Student: How does a small helical binder cover a patch of greasy side chains with charged residues at its edges? That is the problem posed by our target, a response regulatory domain-containing protein from Piscirickettsiaceae.

Target sequence: MKDCATQENINVFAVDDSEVICSLLKITLEKSGLHLTLSRNLGDAKQIVQSTQFDLIIVDYMLSIEDNGLQLVEFLKETINAATPVLMLSAEIDEPIKQRAKQLGVKAWMKKPFSPDSITELSQRLLANQNIKRPTKPN

Starting minibinder, our first baseline: SEDEELFRRYEERFGEYADEFRKYLPGISREEAVALLKKIRRALGLSNEAFIDFFSDDPELLIELIAALRQ

Predicted starting complex, target first:
Amino acid sequence: MKDCATQENINVFAVDDSEVICSLLKITLEKSGLHLTLSRNLGDAKQIVQSTQFDLIIVDYMLSIEDNGLQLVEFLKETINAATPVLMLSAEIDEPIKQRAKQLGVKAWMKKPFSPDSITELSQRLLANQNIKRPTKPN
Amino acid sequence: SEDEELFRRYEERFGEYADEFRKYLPGISREEAVALLKKIRRALGLSNEAFIDFFSDDPELLIELIAALRQ
Repeated sequence: MKDCATQENINVFAVDDSEVICSLLKITLEKSGLHLTLSRNLGDAKQIVQSTQFDLIIVDYMLSIEDNGLQLVEFLKETINAATPVLMLSAEIDEPIKQRAKQLGVKAWMKKPFSPDSITELSQRLLANQNIKRPTKPN
Repeated sequence: SEDEELFRRYEERFGEYADEFRKYLPGISREEAVALLKKIRRALGLSNEAFIDFFSDDPELLIELIAALRQ
């Protein structure tokens, strides 16, 4: 409650080419107190992550026929989001792709379809791990 | 049809939110509502039965999602 006079939220970026999934993530996660920014393609996502630092990034593996979420994860390393935890979504559990995601530093993977409760719980767990540094609370 | 029957069961299950429907979904036709429900079910990768169960603990979430997708 140290920031009771501010309205800052924990900022989450979600990237999925499905309007439905984006809307579901926004509605579900904002009910848990997170603030979501959305993108539906890799190009827009790259622009956003260069200018805004997020506390968590959620990205779908399949973004289009030509683009996948691991391209964003690689790109993040050259941005202000280089240390931001990444949660990857996928309709398929392909073990080689999962291993490549892990090599690139993806923190977690969730299979679609996912429940609102499971995505909320996992997102909050990853955010809590990011906040391992104890915030200083002057009296 | 099977889709019409499952949609009818869906409306019965969630019809108690009729006022919320009117607030968020003014002027929506039955055909548009069915199309949006099918779009949501497809995007989530759910069977008709799993779709009904998916929102059973938070029926307002489905209403809010339909409203968001109308725009």

Tutor: The target offers nonpolar V20, L24 and I27 on a helix, flanked by E19 and K31, with P113 through P116 alongside. All structures and outcomes here are computed, and none is confirmed by experiment.

Student: The binder's I40 rests on target V20, and its F54 on target F114, S115 and P116. Do I40->L and F54->E compromise recognition?

Tutor: Yes, predicted recognition is badly compromised, and no reliable binding mode emerges. Putting a charge against a largely nonpolar surface is a plausible cause, though neither mutation is isolated.

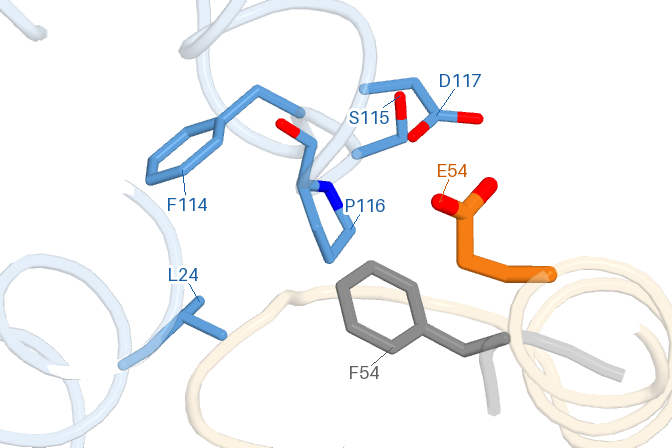
F54->E beside target L24 and F114 through D117, with the old side chain gray, the new one orange and target residues blue. Dashes in these pictures mark polar contacts in a single prediction; only those that persist from model to model count as bonds in the text.

Student: Do G45->E, D58->A, L61->W and L69->W raise, lower or preserve binding? G45 grazes target P113, and D58 target K31. L61 contacts target L24, I27 and P116, and L69 target E19 and V20.

Tutor: They lower predicted binding sharply, leaving the binder's placement uncertain. The tryptophans may be too large for spaces that hold leucine.

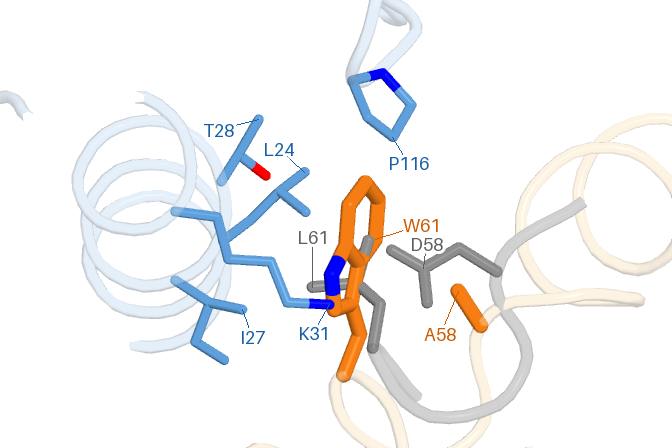
L61->W and D58->A near target L24, I27, K31 and P116.

Student: What is the net effect of I40->Y, A43->M, L65->F and L69->R? I40, A43 and L69 gather around target V20, while L65 lies against target S23, L24 and I27.

Tutor: A large net loss in predicted binding, with no convincing complex. Every replacement is bigger, so crowding along the target helix seems likely.

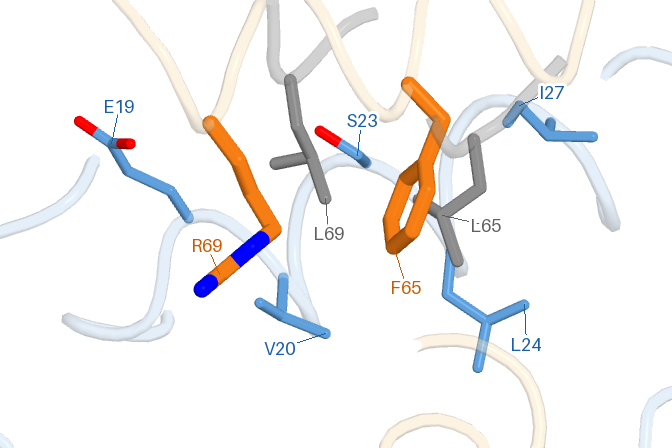
L65->F and L69->R facing target E19, V20, S23, L24 and I27.

Student: Is I40->L with L44->I, F54->I and L69->Y an upgrade? L44 skims target I21, L24 and P113; the others meet target V20 or the stretch around F114.

Tutor: No, it's a steep predicted downgrade, without a dependable pose. The replacements remain largely hydrophobic, which suggests that shape matters too.

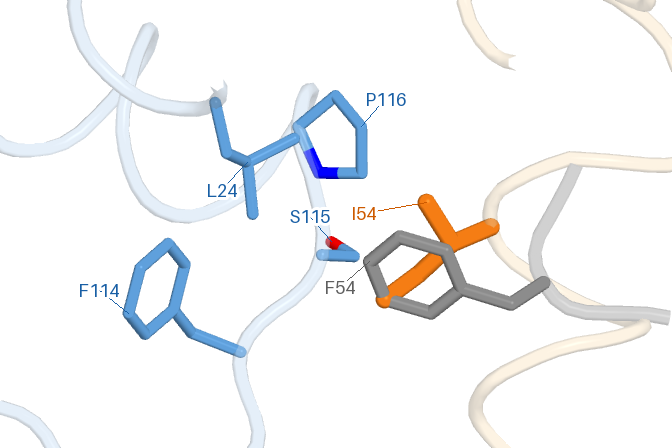
F54->I beside target L24, F114, S115 and P116.

Student: How do K39->M, L46->M, F54->Y and L65->G affect binding strength? K39 forms a salt bridge with target E19, L46 and F54 cover target P113 through P116, and L65 meets the target helix.

Tutor: Predicted strength decreases greatly, and the docking is unresolved. Methionine cannot keep the salt bridge, while glycine removes a packing side chain and may loosen the binder's fourth helix.

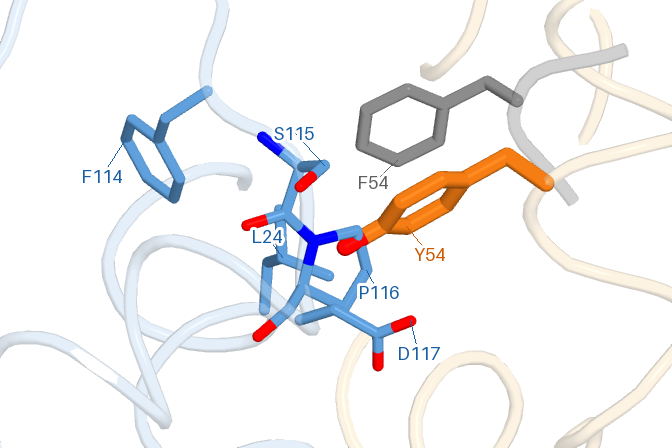
F54->Y, overlaid on the baseline pose, near target L24 and F114 through D117.

Student: Do A50->G and F54->Y compromise recognition? Both sit in the binder's third helix, where A50 has no lasting target contact and F54 leans on target F114, S115 and P116.

Tutor: No, predicted recognition improves, and this becomes the baseline. Y54 still meets target S115 and P116 and adds a hydrogen bond to the F114 backbone. Keeping the ring while adding a hydroxyl probably helps, though G50 could contribute.

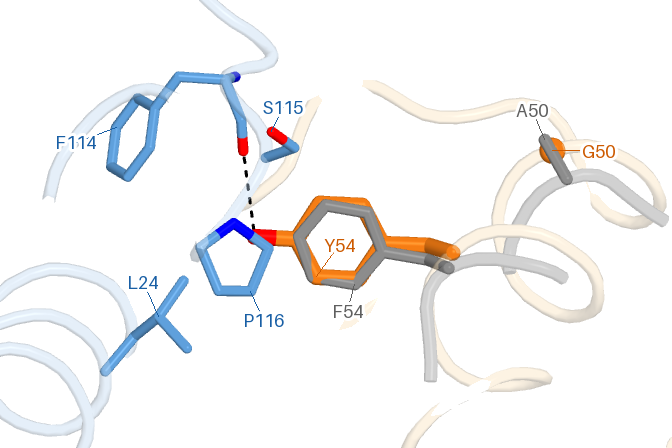
F54->Y and A50->G with target L24, F114, S115 and P116.

Student: Do L44->F and L61->E raise, lower or preserve binding? L44 only brushes the target, whereas L61 nestles among target L24, I27 and P116.

Tutor: They lower expected binding drastically, and no trustworthy pose remains. Burying glutamate among those nonpolar residues is probably costly, but the larger F44 may also interfere.

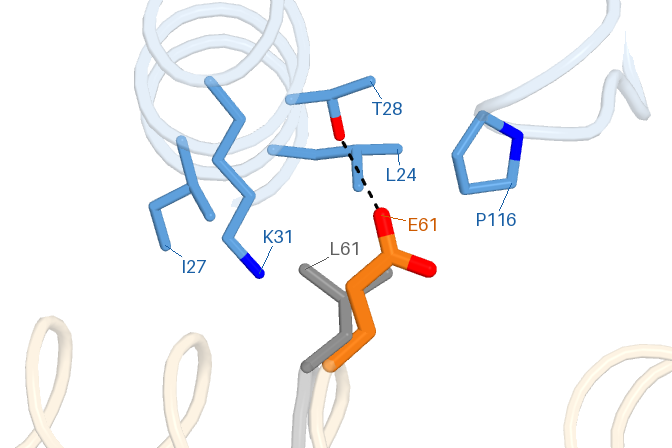
L61->E near target L24, I27, K31 and P116.

Student: What is the net effect of L46->Y and L61->A? L46 reaches target P113 from a loop, and L61 occupies that same nonpolar cluster.

Tutor: A large net loss in modelled binding. Binder Y46 keeps its P113 contact and hydrogen-bonds to the target's F114 backbone, while Y54 loses its bond there. A61 has no steady contact, although L44 gains target L24. Trading one hydrogen bond for another apparently cannot repay the missing leucine packing.

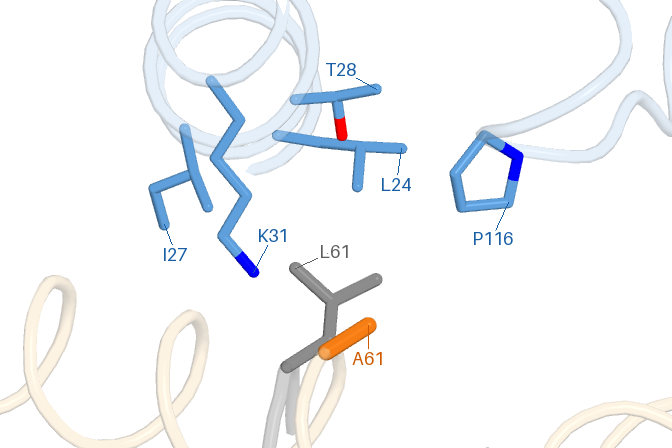
L61->A opposite target L24, I27, K31 and P116.

Student: Is L44->F with E64->W an upgrade? L44 makes only glancing contacts, while E64 lies on target I27 and pairs with target K31.

Tutor: No, it's a major predicted downgrade. F44 presses on target I21 and L24, and W64 retains target I27, but the salt bridge disappears and L46 loses target P113. The new packing seems worth less than what it displaces.

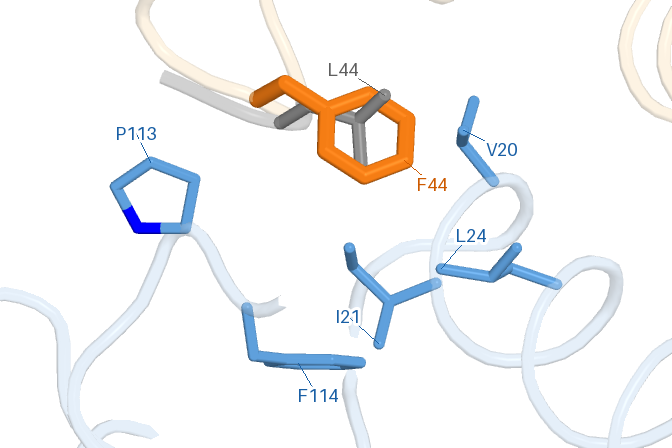
L44->F among target V20, I21, L24, P113 and F114.

Student: What do Y54->R, L61->A, E64->K and L65->Y do to binding strength? These positions supply the backbone hydrogen bond, the bridge to target K31, and packing against target L24 and I27.

Tutor: Computed strength decreases severely, with no credible arrangement of the pair. Several contacts are probably lost together, and K64 may repel target K31.

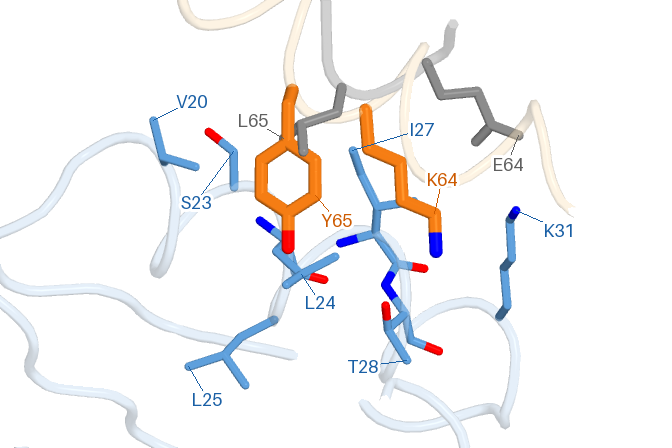
L65->Y and E64->K, overlaid on the baseline pose, near target S23, L24, I27 and K31.

Student: Do I40->V, L46->D, E64->V and A68->E compromise recognition? On the target, I40 meets V20, L46 meets P113, E64 meets I27 and K31, and A68 grazes S23 and I27.

Tutor: Yes, modelled recognition suffers greatly. V40 keeps target V20, V64 and E68 contact target I27, and Y54 gains target L24. However, D46 disengages and position 64 loses its salt bridge, which may outweigh those contacts.

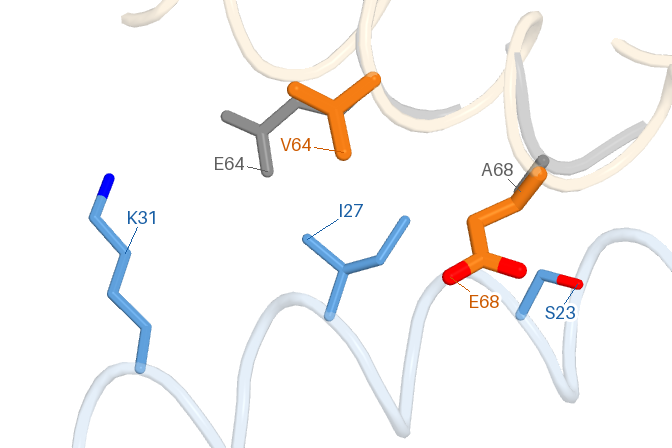
E64->V and A68->E beside target S23, I27 and K31.

Student: Do L44->Y and E64->M raise, lower or preserve binding? Again, L44 lightly touches target I21, L24 and P113, and E64 pairs with target K31.

Tutor: They lower predicted binding substantially, and no clear pose emerges. As with F44 and W64, added bulk accompanies a lost charge, so either could be responsible.

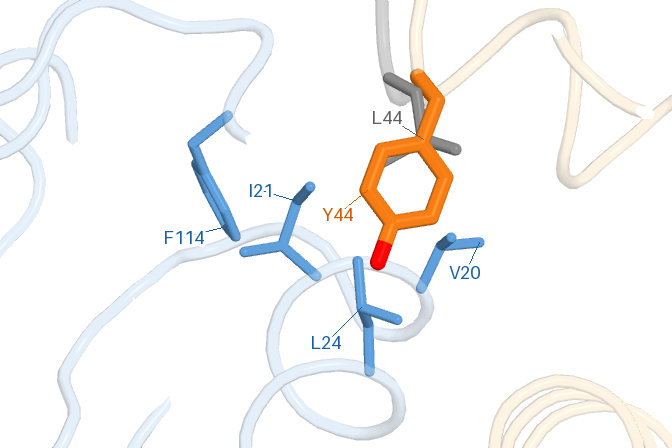
L44->Y, overlaid on the baseline pose, near target V20, I21, L24 and F114.

Student: What is the net effect of F51->V and D53->E? Both lie in the third helix without consistent target contacts.

Tutor: A net gain in predicted binding, so this variant becomes the baseline. Neither new residue engages the target, but Y54 now reaches target L24. The helix may settle differently, although direct contacts don't explain either mutation's role.

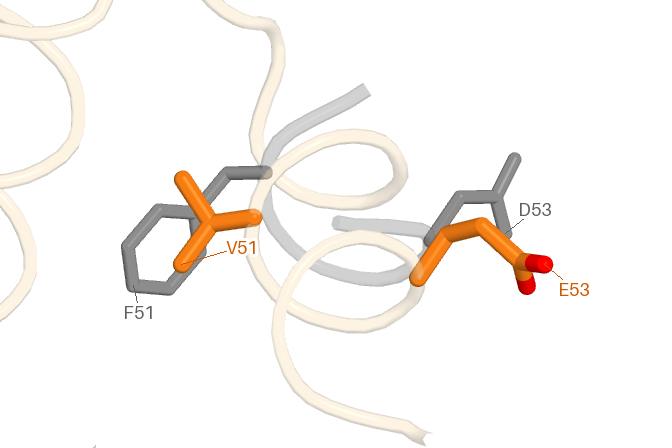
F51->V and D53->E, with no target residue close enough to draw.

Student: Is I40->W with E64->I an upgrade? I40 touches target V20, and E64 target I27 and K31.

Tutor: No, it's a severe predicted downgrade, with no reliable placement. Tryptophan may crowd target V20, and isoleucine cannot pair with a lysine's charge.

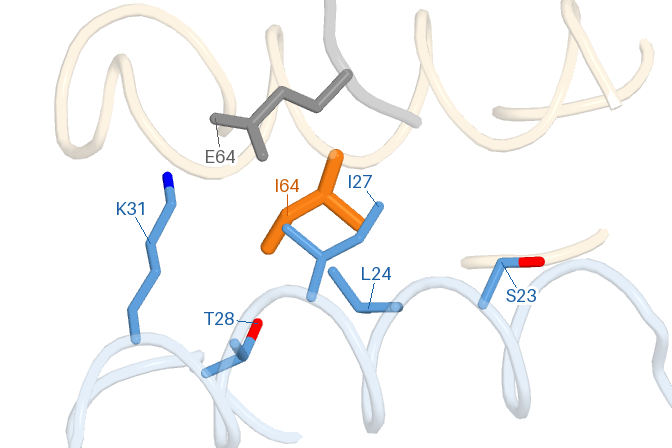
E64->I, overlaid on the baseline pose, near target L24, I27 and K31.

Student: How do E20->K, A33->I, A43->G and I63->F affect binding strength? Of these binder residues, only A43 has a steady contact, with target V20.

Tutor: Predicted strength increases, and all four enter the baseline. G43 just brushes target S18, V20 and I21, and the other three still lack steady contacts. Target V20 now rests against binder L44 in place of K39 and I40. Removing a methyl group may let the second helix reseat, but no variant separates that from the other mutations.

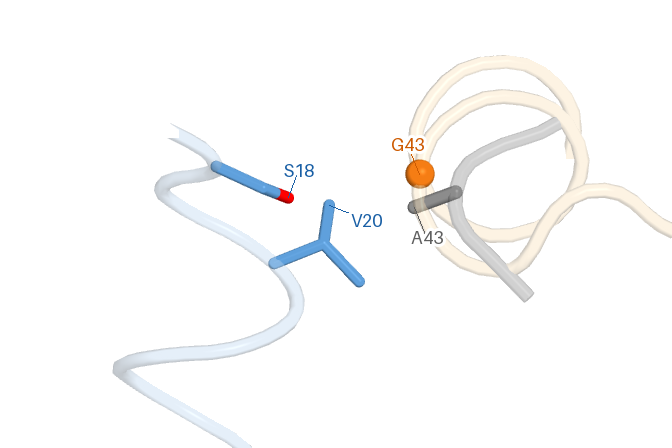
A43->G beside target S18 and V20.

Student: Do G43->N and E64->Q compromise recognition? G43 has those faint contacts, and E64 still meets target I27 and K31.

Tutor: No, predicted recognition is about the same, and the baseline stays. N43 hydrogen-bonds to target S18 and touches V20, while Q64 keeps target I27 and hydrogen-bonds to K31. Binder K39 replaces L44 against target V20, and binder D58 forms a salt bridge with target K31. These polar contacts may compensate for the lost glutamate.

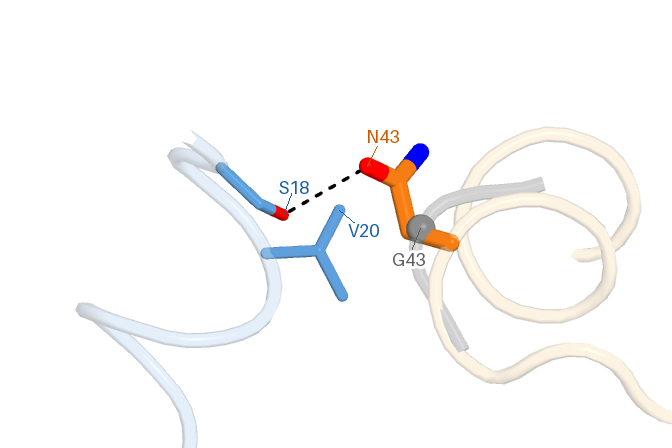
G43->N beside target S18 and V20.

Student: Do I40->Y, G43->W, L61->F and E64->Y raise, lower or preserve binding? I40 and G43 skim target V20, L61 contacts target L24, I27 and P116, and E64 pairs with target K31.

Tutor: They lower predicted binding steeply, leaving no convincing pose. Four aromatic side chains probably overfill the interface, and tyrosine cannot keep the salt bridge.

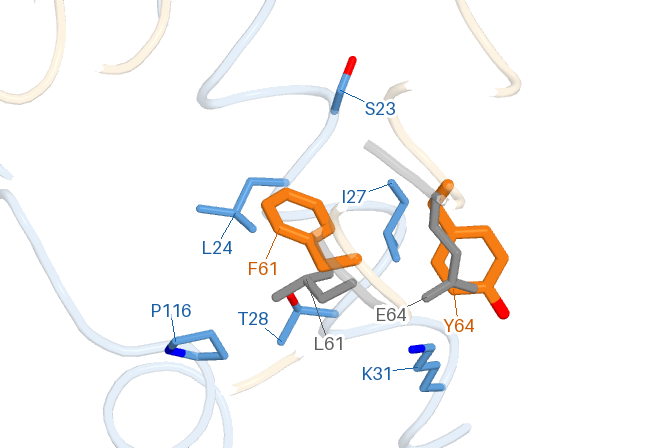
L61->F and E64->Y, overlaid on the baseline pose, near target L24, I27, K31 and P116.

Student: Which design comes out best overall?

Tutor: The one carrying E20->K, A33->I, A43->G, A50->G, F51->V, D53->E, F54->Y and I63->F. Its interface is confidently modelled, and it is predicted to be far better than the start.

Final sequence: SEDEELFRRYEERFGEYADKFRKYLPGISREEIVALLKKIRRGLGLSNEGVIEYFSDDPELLFELIAALRQ

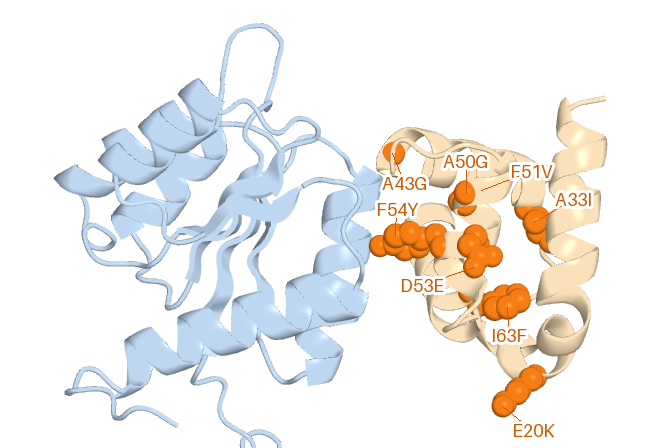
The final complex, with the target pale blue, the binder pale orange and side chains that differ from the start as orange spheres.

Student: So what does this target want from a binder?

Tutor: The predictions favor leucine-sized packing: L61 and L65 over target I27, with L61 also reaching target L24 and P116, L44 and L69 on target V20, and L46 on target P113. They favor tyrosine at 54, able both to pack and to hydrogen-bond to the target's F114 backbone. At the edges, K39 pairs with target E19 and E64 with target K31, although glutamine at 64 appears tolerated in a variant where D58 supplies the charge.

They disfavor charges at binder positions 46, 54 and 61, shrinking 61 or 65, nonpolar replacements at 64, and bulky rings at 40, 43, 44, 61, 65 or 69. Those mutations all come in combinations, so each warning is an inference. Overall, the predictions favor a close fit with polar partners at its rim over extra bulk.